User: The target is a SnoaL-like domain-containing protein from Cytophagales.

Target sequence: MDSYQAKKLVTDYIEAYNRFDVAGMMAPLHDEVTFRNVAGGEVSLTTHGKAEFQAQAEQAKQYFSQREQRVTDWQIADNRVEVLIDYSAVAAMDFPNGLKTGDTLQLQGKSVFQFADGKIIAIDDIS

Starting binder: SKEEALATIIRQLEKRLKKIKDPEERAELEKIIAEAKKMKAEKAFAYLREAVKELRANPKFPKSLAAHLNNLLIMSSEKALVREN

Structure prediction before any mutation:
Amino acid sequence: MDSYQAKKLVTDYIEAYNRFDVAGMMAPLHDEVTFRNVAGGEVSLTTHGKAEFQAQAEQAKQYFSQREQRVTDWQIADNRVEVLIDYSAVAAMDFPNGLKTGDTLQLQGKSVFQFADGKIIAIDDIS
Amino acid sequence: SKEEALATIIRQLEKRLKKIKDPEERAELEKIIAEAKKMKAEKAFAYLREAVKELRANPKFPKSLAAHLNNLLIMSSEKALVREN
């Protein structure tokens, strides 16, 4: 897969995320996609396949009234794209960690994408 | 505190419970909430983590139920509140 196609798949995924568009997020995904959330060096969440990804993504739409992943840097290699992310969001509920409805969240993170069969097959969100 | 995080998790699950129409899903979530309330916070978190695994393994329950509970558990950790897709 060439770098232009890889970047387009990642861009399509991130833009769909920012629109709360789960179908758009799934469009560039391989049927066997894995998703992992890594926080503080630990994998806190893993999904396997589109059905689990969809259920997680639909649930996650309810936590924020606004959300944005803004790419600040790209590193593109053979079958691998890394992006640095400035993340911002507004809470739509009270969170167990003490974040309250209406509070803003800002953080920096990284996402790693891997590809197979012209699709995204692995996503690691790292913070 | 862990007690405050648990209380918030339980309140969010109770809000979901009010919206559930399927009687088997409602009964299972009622059981999970009731058991968690009987426990001290550390044991309640361990119980809830196991409940996520059991919910994911059982096809009669929607995947969104396990996802919701798991997300609340992740959101209780200072290490773990990130995008979560």
């Amino acid at each position: 897969m060439d770098s232009y196609q890889a970047k387009k798949l990642v861009t399509d995924y991130i833009e769909a995320y920012n629109r709360f568009d789960v179908a758009g997020m799934m469009a560039p995904l391989h049927d066997e996609v894995t998703f992992r959330n890594v926080a503080g060096g630990e994998v806190s969440l893993t999904t396997h396949g589109k059905a689990e990804f969809q259920a997680q993504a639909e649930q996650a739409k309810q936590y924020f009234s606004q959300r944005e992943q803004r790419v600040t840097d790209w590193q593109i290699a053979d079958n691998r794209v890394e992006v640095l992310i400035d993340y911002s969001a507004v809470a739509a509920m009270d969170f167990p960690n003490g974040l309250k409805t209406g509070d803003t969240l800002q953080l920096q993170g990284k996402s790693v994408f891997q590809f197979a069969d012209g699709k995204i097959i692995a996503i690691d969100d790292i913070s | 505190s862990k007690e405050e995080a648990l209380a918030t998790i339980i309140r969010q699950l109770e809000k979901r419970l009010k919206k559930i129409k399927d009687p088997e899903e409602r009964a299972e979530l009622e059981k999970i909430i009731a058991e968690a309330k009987k426990m001290k916070a550390e044991k309640a978190f361990a119980y809830l983590r196991e409940a996520v695994k059991e919910l994911r393994a059982n096809p009669k329950f929607p995947k969104s139920l396990a996802a919701h509970l798991n997300n609340l558990l992740i959101m209780s950790s200072e290490k773990a509140l990130v995008r979560e897709n």

Every structure and effect on binding here is computed by a predictive model rather than measured.

What does A5L do in the first round?

Model: It is predicted to weaken binding, so the starting design remains the running best. Position 5 lies in the binder's first helix, but neither version docks reliably enough for contacts to explain the difference.

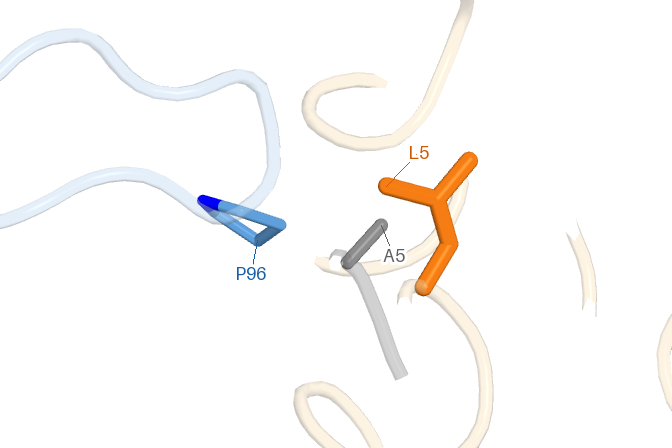
A5L near target P96, with the old side chain gray, the new one orange and target residues blue. Here and below, any dashes link polar atoms that lie close in one sampled model; the text counts only contacts that most of the models share.

User: What about L81M?

Model: Predicted binding is essentially unchanged, and leucine stays. The mutation swaps one flexible hydrophobic side chain for another in the binder's C-terminal loop, and the binder's placement is still uncertain.

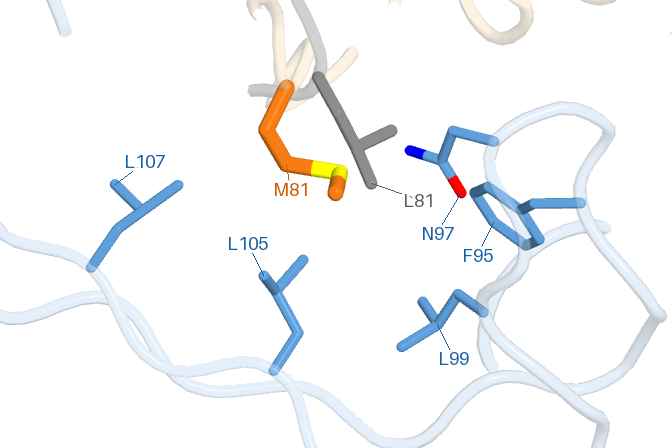
L81M with target F95, N97, L99, L105 and L107.

User: How does M75E fare?

Model: This mutation is predicted to weaken binding and is dropped. It puts a negative charge in place of a hydrophobic side chain in helix 4, but without a dependable pose for either design, the cause is unclear.

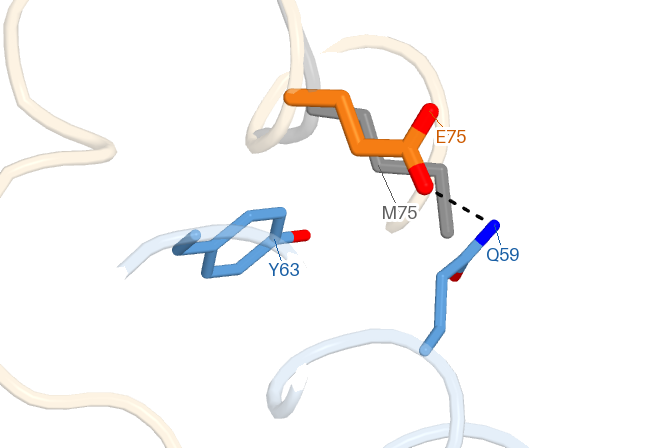
M75E with target Q59 and Y63, the old binder laid onto the new pose.

User: And I9P?

Model: The model predicts weaker binding, so isoleucine stays. Neither design has a trustworthy pose. Proline lacks the backbone NH that a helix needs for hydrogen bonding, so it may disturb helix 1.

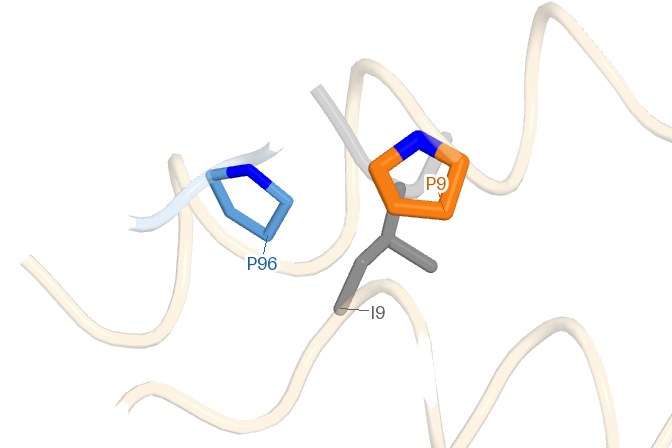
I9P near target P96.

User: What happens with L81F?

Model: L81F is predicted to strengthen binding and becomes the running best. The binder now adopts a well-defined pose, with its phenylalanine against target F64, F95 and L105. A broad, rigid ring plausibly fills this hydrophobic pocket better than leucine or methionine does.

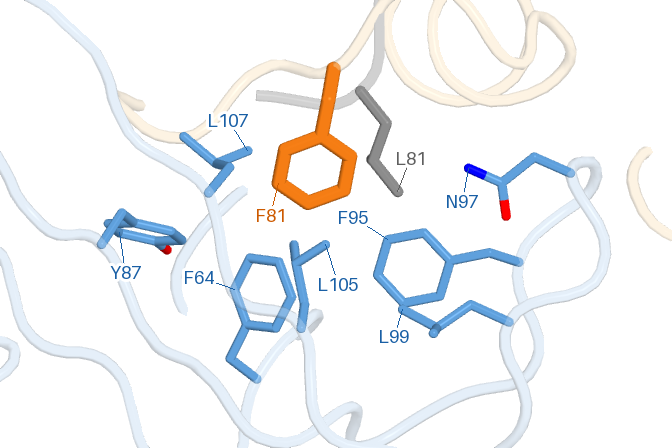
L81F with target F64, Y87, F95, N97, L99, L105 and L107.

User: What does L72T do on that background?

Model: It is expected to weaken binding and is set aside. In helix 4, the binder's L72 rests against target P96, and with threonine the pose becomes uncertain. A shorter, more polar side chain probably covers the proline ring less well.

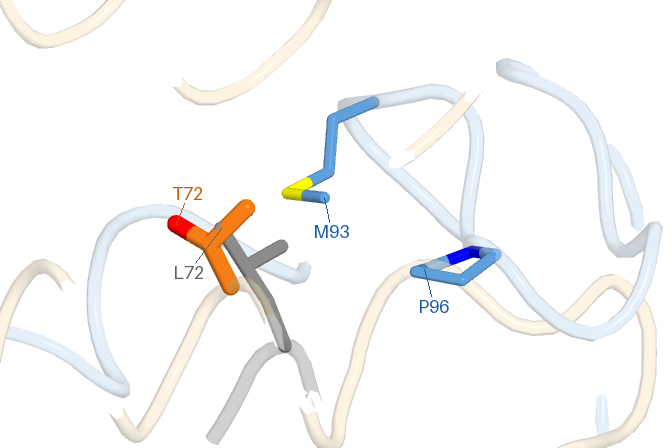
L72T with target M93 and P96, the variant laid onto the earlier design's pose.

User: And F81A?

Model: Predicted binding weakens sharply, so phenylalanine stays. Alanine removes the ring that touches target F64, F95 and L105, and the binder no longer docks reliably. This supports the idea that the ring anchors the loop.

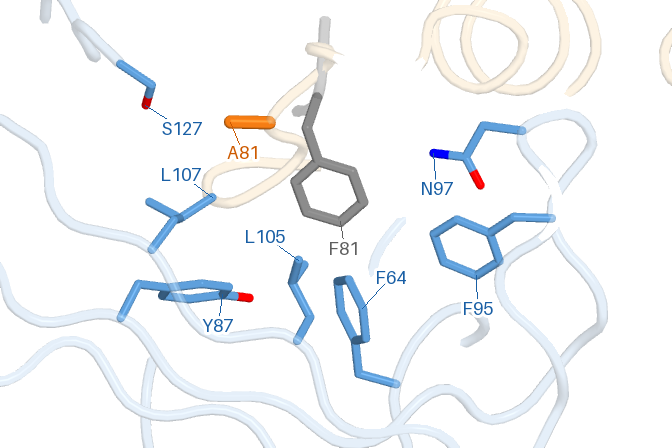
F81A with target F64, Y87, F95, N97, L105, L107 and S127.

User: How about T8Y?

Model: The mutation is predicted to weaken binding greatly and is discarded. The binder's T8, in helix 1, nestles against target D94, F95 and P96, whereas the tyrosine variant has no settled pose. There may be too little room beside this target loop for a large ring.

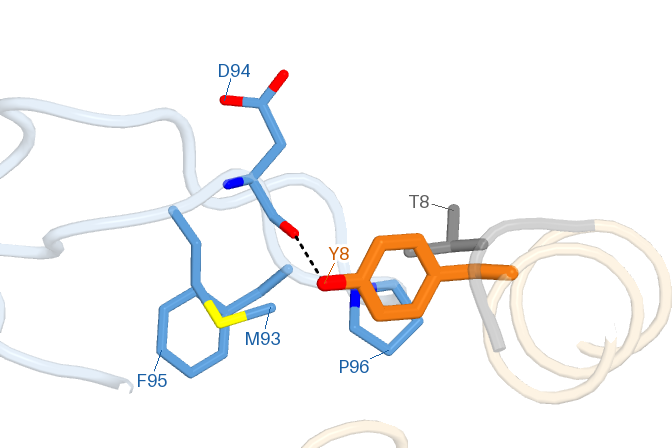
T8Y with target M93, D94, F95 and P96.

User: What comes of R83Q?

Model: Weaker binding is predicted, and arginine stays. In the binder's loop, R83 hydrogen-bonds to target Q69, S111 and the K110 backbone, and lies against Y87 and D125. Its own backbone bonds to target Y17. Glutamine keeps Y17, Q69 and D125 but loses the rest, probably because it is shorter and has fewer hydrogen-bond donors.

Elsewhere, binder K63 trades target A51 for a salt bridge with E52, and binder M75 meets target P96, apparently without making up the loss.

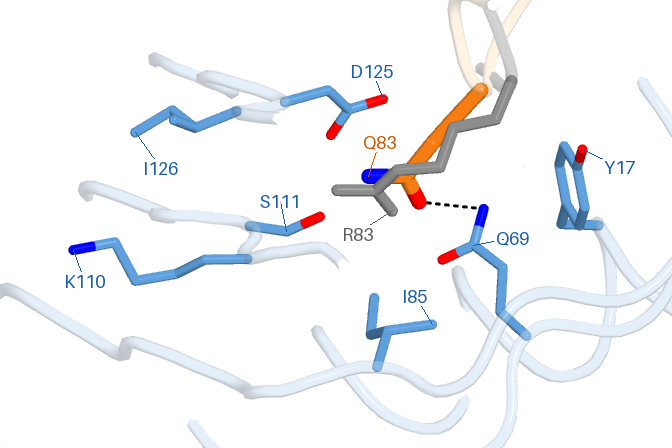
R83Q with target Y17, Q69, I85, K110, S111, D125 and I126.

User: What about L72W?

Model: It is predicted to weaken binding substantially, so the running best stands. Leucine's contact with target P96 gives way to an uncertain pose. Tryptophan is hydrophobic too, but may be too bulky here. Together with threonine, it suggests that size and shape matter at this position.

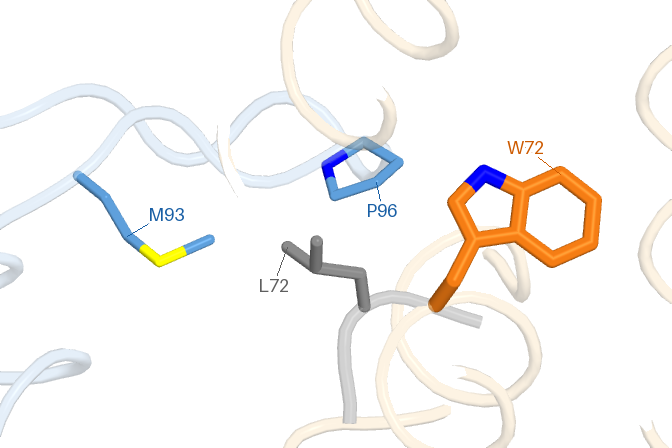
L72W with target M93 and P96.

User: And R83N?

Model: Asparagine is predicted to weaken binding and is not kept. Arginine's hydrogen-bond network disappears, leaving only glancing contact with target Y17, F35, N37 and D125. Binder T8 also loses target D94 and F95, though binder M75 gains target P96. As with glutamine, a short, neutral amide seems unable to match arginine's reach.

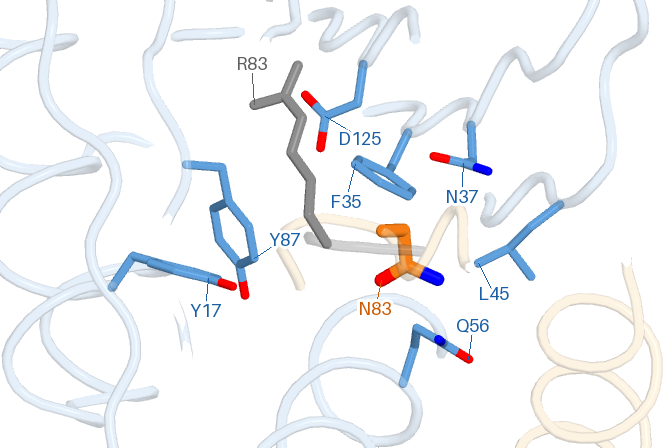
R83N with target Y17, F35, N37, L45, Q56, Y87 and D125.

User: What does A80G do?

Model: A80G is predicted to strengthen binding greatly, and joins L81F in the running best. Both alanine and glycine merely brush target A39, so the loop residue's own contacts don't explain this.

The changes appear elsewhere. Binder H68 gains hydrogen bonds to target Q59 and Y63, and binder K63 meets target A55, while binder F81 leaves target F95. Glycine allows backbone angles that alanine disfavors, which may let the loop and helix 4 settle more comfortably together.

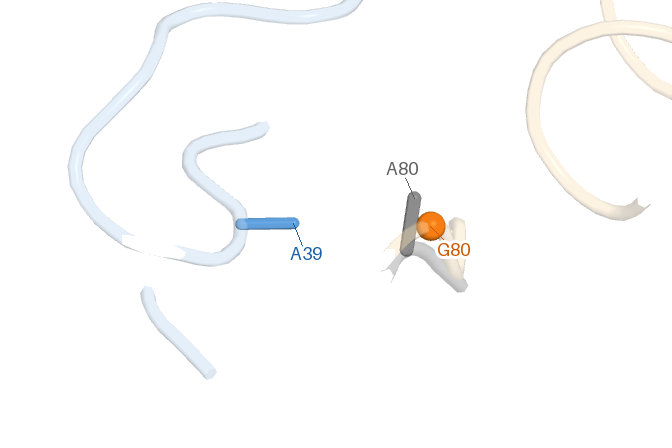
A80G beside target A39.

User: How does F81Y compare?

Model: Predicted binding stays about the same, so phenylalanine is retained. In the running best, F81 touches target F64, Y87, L105 and L107, and its backbone bonds to N37. Tyrosine keeps L105 and L107 but exchanges the others for F95, L99 and N97, to which it hydrogen-bonds. The backbones of binder M75 and S77 also gain bonds to target N97. The pocket seems to accept either ring, with gains and losses roughly balancing.

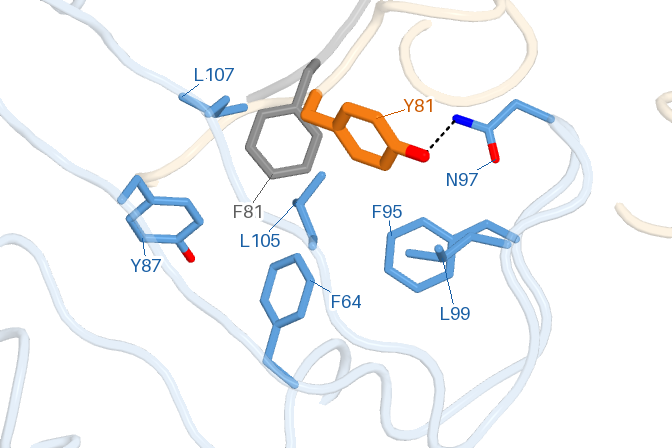
F81Y with target F64, Y87, F95, N97, L99, L105 and L107.

User: What about M75W?

Model: This is predicted to weaken binding, and methionine stays. Binder M75 lies against target Y63 and F95 and shares a backbone hydrogen bond with N97. Tryptophan keeps these and adds M93 and P96.

However, binder F81 loses target N37 and Y87 while gaining F95, and binder E84 loses target F35. The larger ring may displace the binder's loop, so that extra local packing comes at a cost farther along.

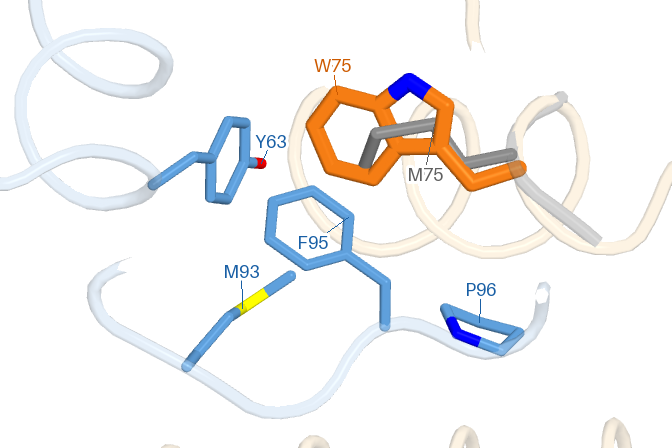
M75W with target Y63, M93, F95 and P96.

User: And R16N?

Model: The prediction is weaker binding, so the mutation is dropped. From helix 1, binder R16 hydrogen-bonds to target Q59. Asparagine makes no lasting contact, presumably because it is too short. Binder K63 also loses target A55, while binder S76 picks up target P96.

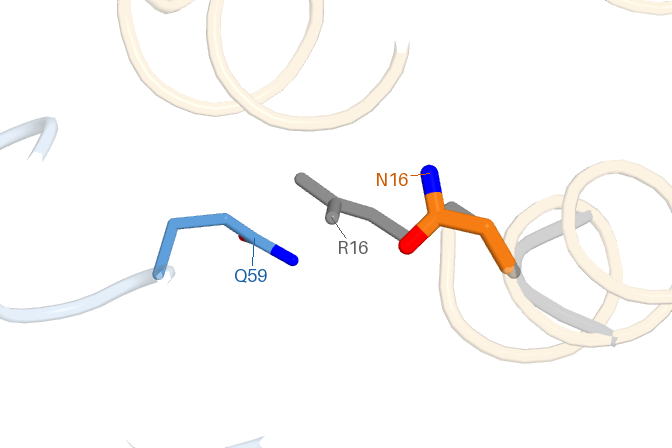
R16N with target Q59.

User: What happens with K79Y?

Model: Predicted binding weakens markedly, and lysine stays. This loop residue only grazes target A39 and G40, whereas tyrosine presses against G40. Those contacts don't explain so large a drop. One possibility is that a flexible positive side chain suits the neighborhood of the target's acidic E42 better than a rigid ring.

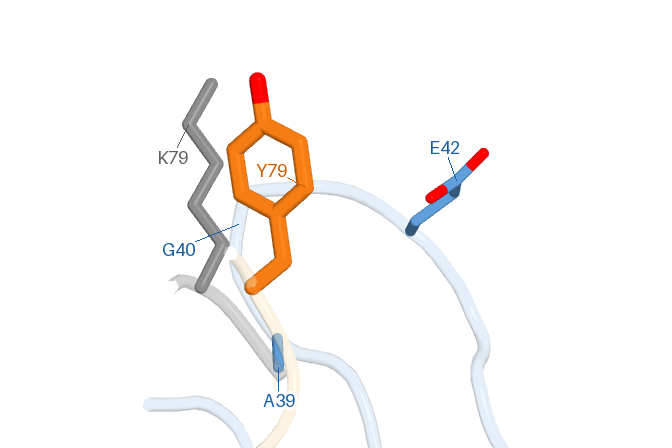
K79Y with target A39, G40 and E42.

User: How does L72F fare?

Model: It is predicted to weaken binding and is left out. Phenylalanine keeps leucine's contact with target P96 and adds Y63, M93 and F95, but binder M75 loses its backbone hydrogen bond to target N97. The ring may push helix 4 out of its preferred position. Leucine appears to fit better than either the smaller threonine or the larger aromatics.

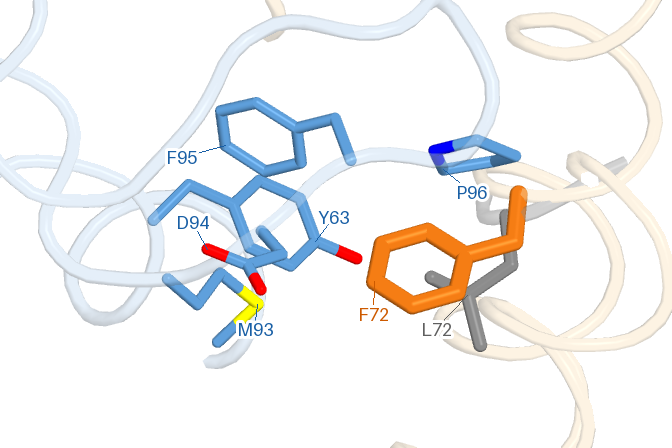
L72F with target Y63, M93, D94, F95 and P96.

User: And E84F?

Model: E84F is predicted to strengthen binding and enters the running best. The glutamate, in the binder's loop, hydrogen-bonds to target Y13 and touches F35, but sits near the like-charged D125. Phenylalanine instead lies against target A60, Y63 and F64. Removing repulsion and adding hydrophobic packing could both help, and this round cannot separate them.

Binder M75 also gains target M93 and P96. These benefits apparently outweigh binder F81 losing target N37 and Y87, and binder R11 approaching the similarly charged target K100.

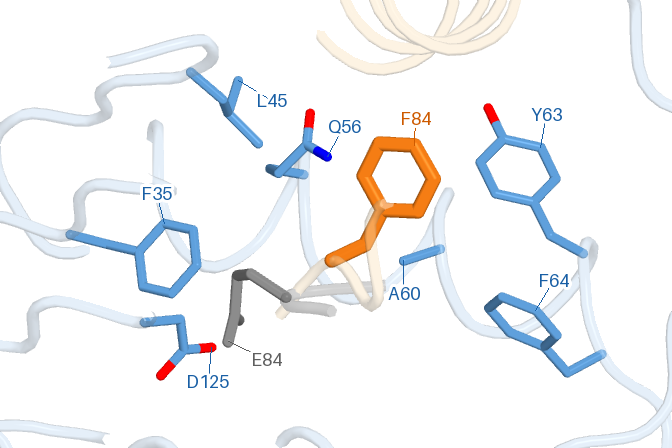
E84F with target F35, L45, Q56, A60, Y63, F64 and D125.

User: Which design comes out best overall?

Model: The one carrying A80G/L81F/E84F. It has a confidently modelled interface and is predicted to bind far more strongly than the start.

Final binder: SKEEALATIIRQLEKRLKKIKDPEERAELEKIIAEAKKMKAEKAFAYLREAVKELRANPKFPKSLAAHLNNLLIMSSEKGFVRFN

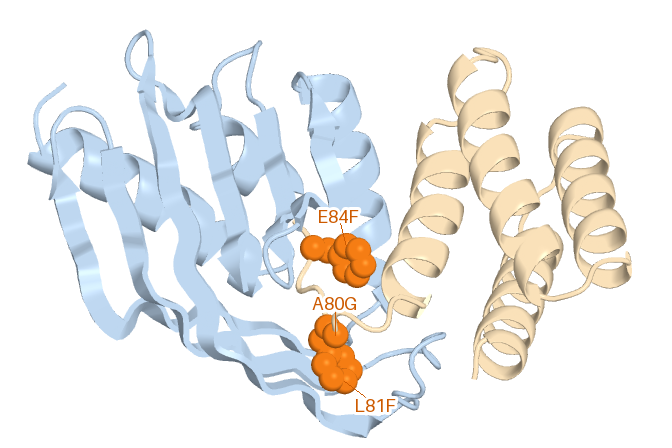
The final complex, with the target pale blue, the binder pale orange and side chains that differ from the start as orange spheres.

User: What does this target want from a binder?

Model: The predictions favor a C-terminal loop that combines aromatic anchors with a long, positive side chain. Binder position 81 suits phenylalanine or tyrosine against target L105 and L107, and position 84 suits phenylalanine against target A60, Y63 and F64. Between them, binder R83 bonds to target Q69, S111 and S127 and forms a salt bridge with D125 in the final model. Glycine is favored at binder position 80, probably for its backbone freedom, and lysine at 79, where it ends up paired with target E42.

On the helices, the predictions favor modestly sized side chains around the target's M93 to N97 loop, namely binder T8, L72 and M75. Binder R16 and H68 supply hydrogen bonds to target Q59, and binder H68 and N71 to target Y63, although those last two positions are not varied.

The predictions argue against bulky rings at binder positions 8, 72, 75 and 79, and against shortening the side chains at 16, 72, 81 or 83. They also disfavor glutamate at 84 near target D125 and, with less structural support, leucine at 5, proline at 9 and glutamate at 75. Added packing is no guarantee of stronger predicted binding, especially when it displaces hydrogen bonds elsewhere.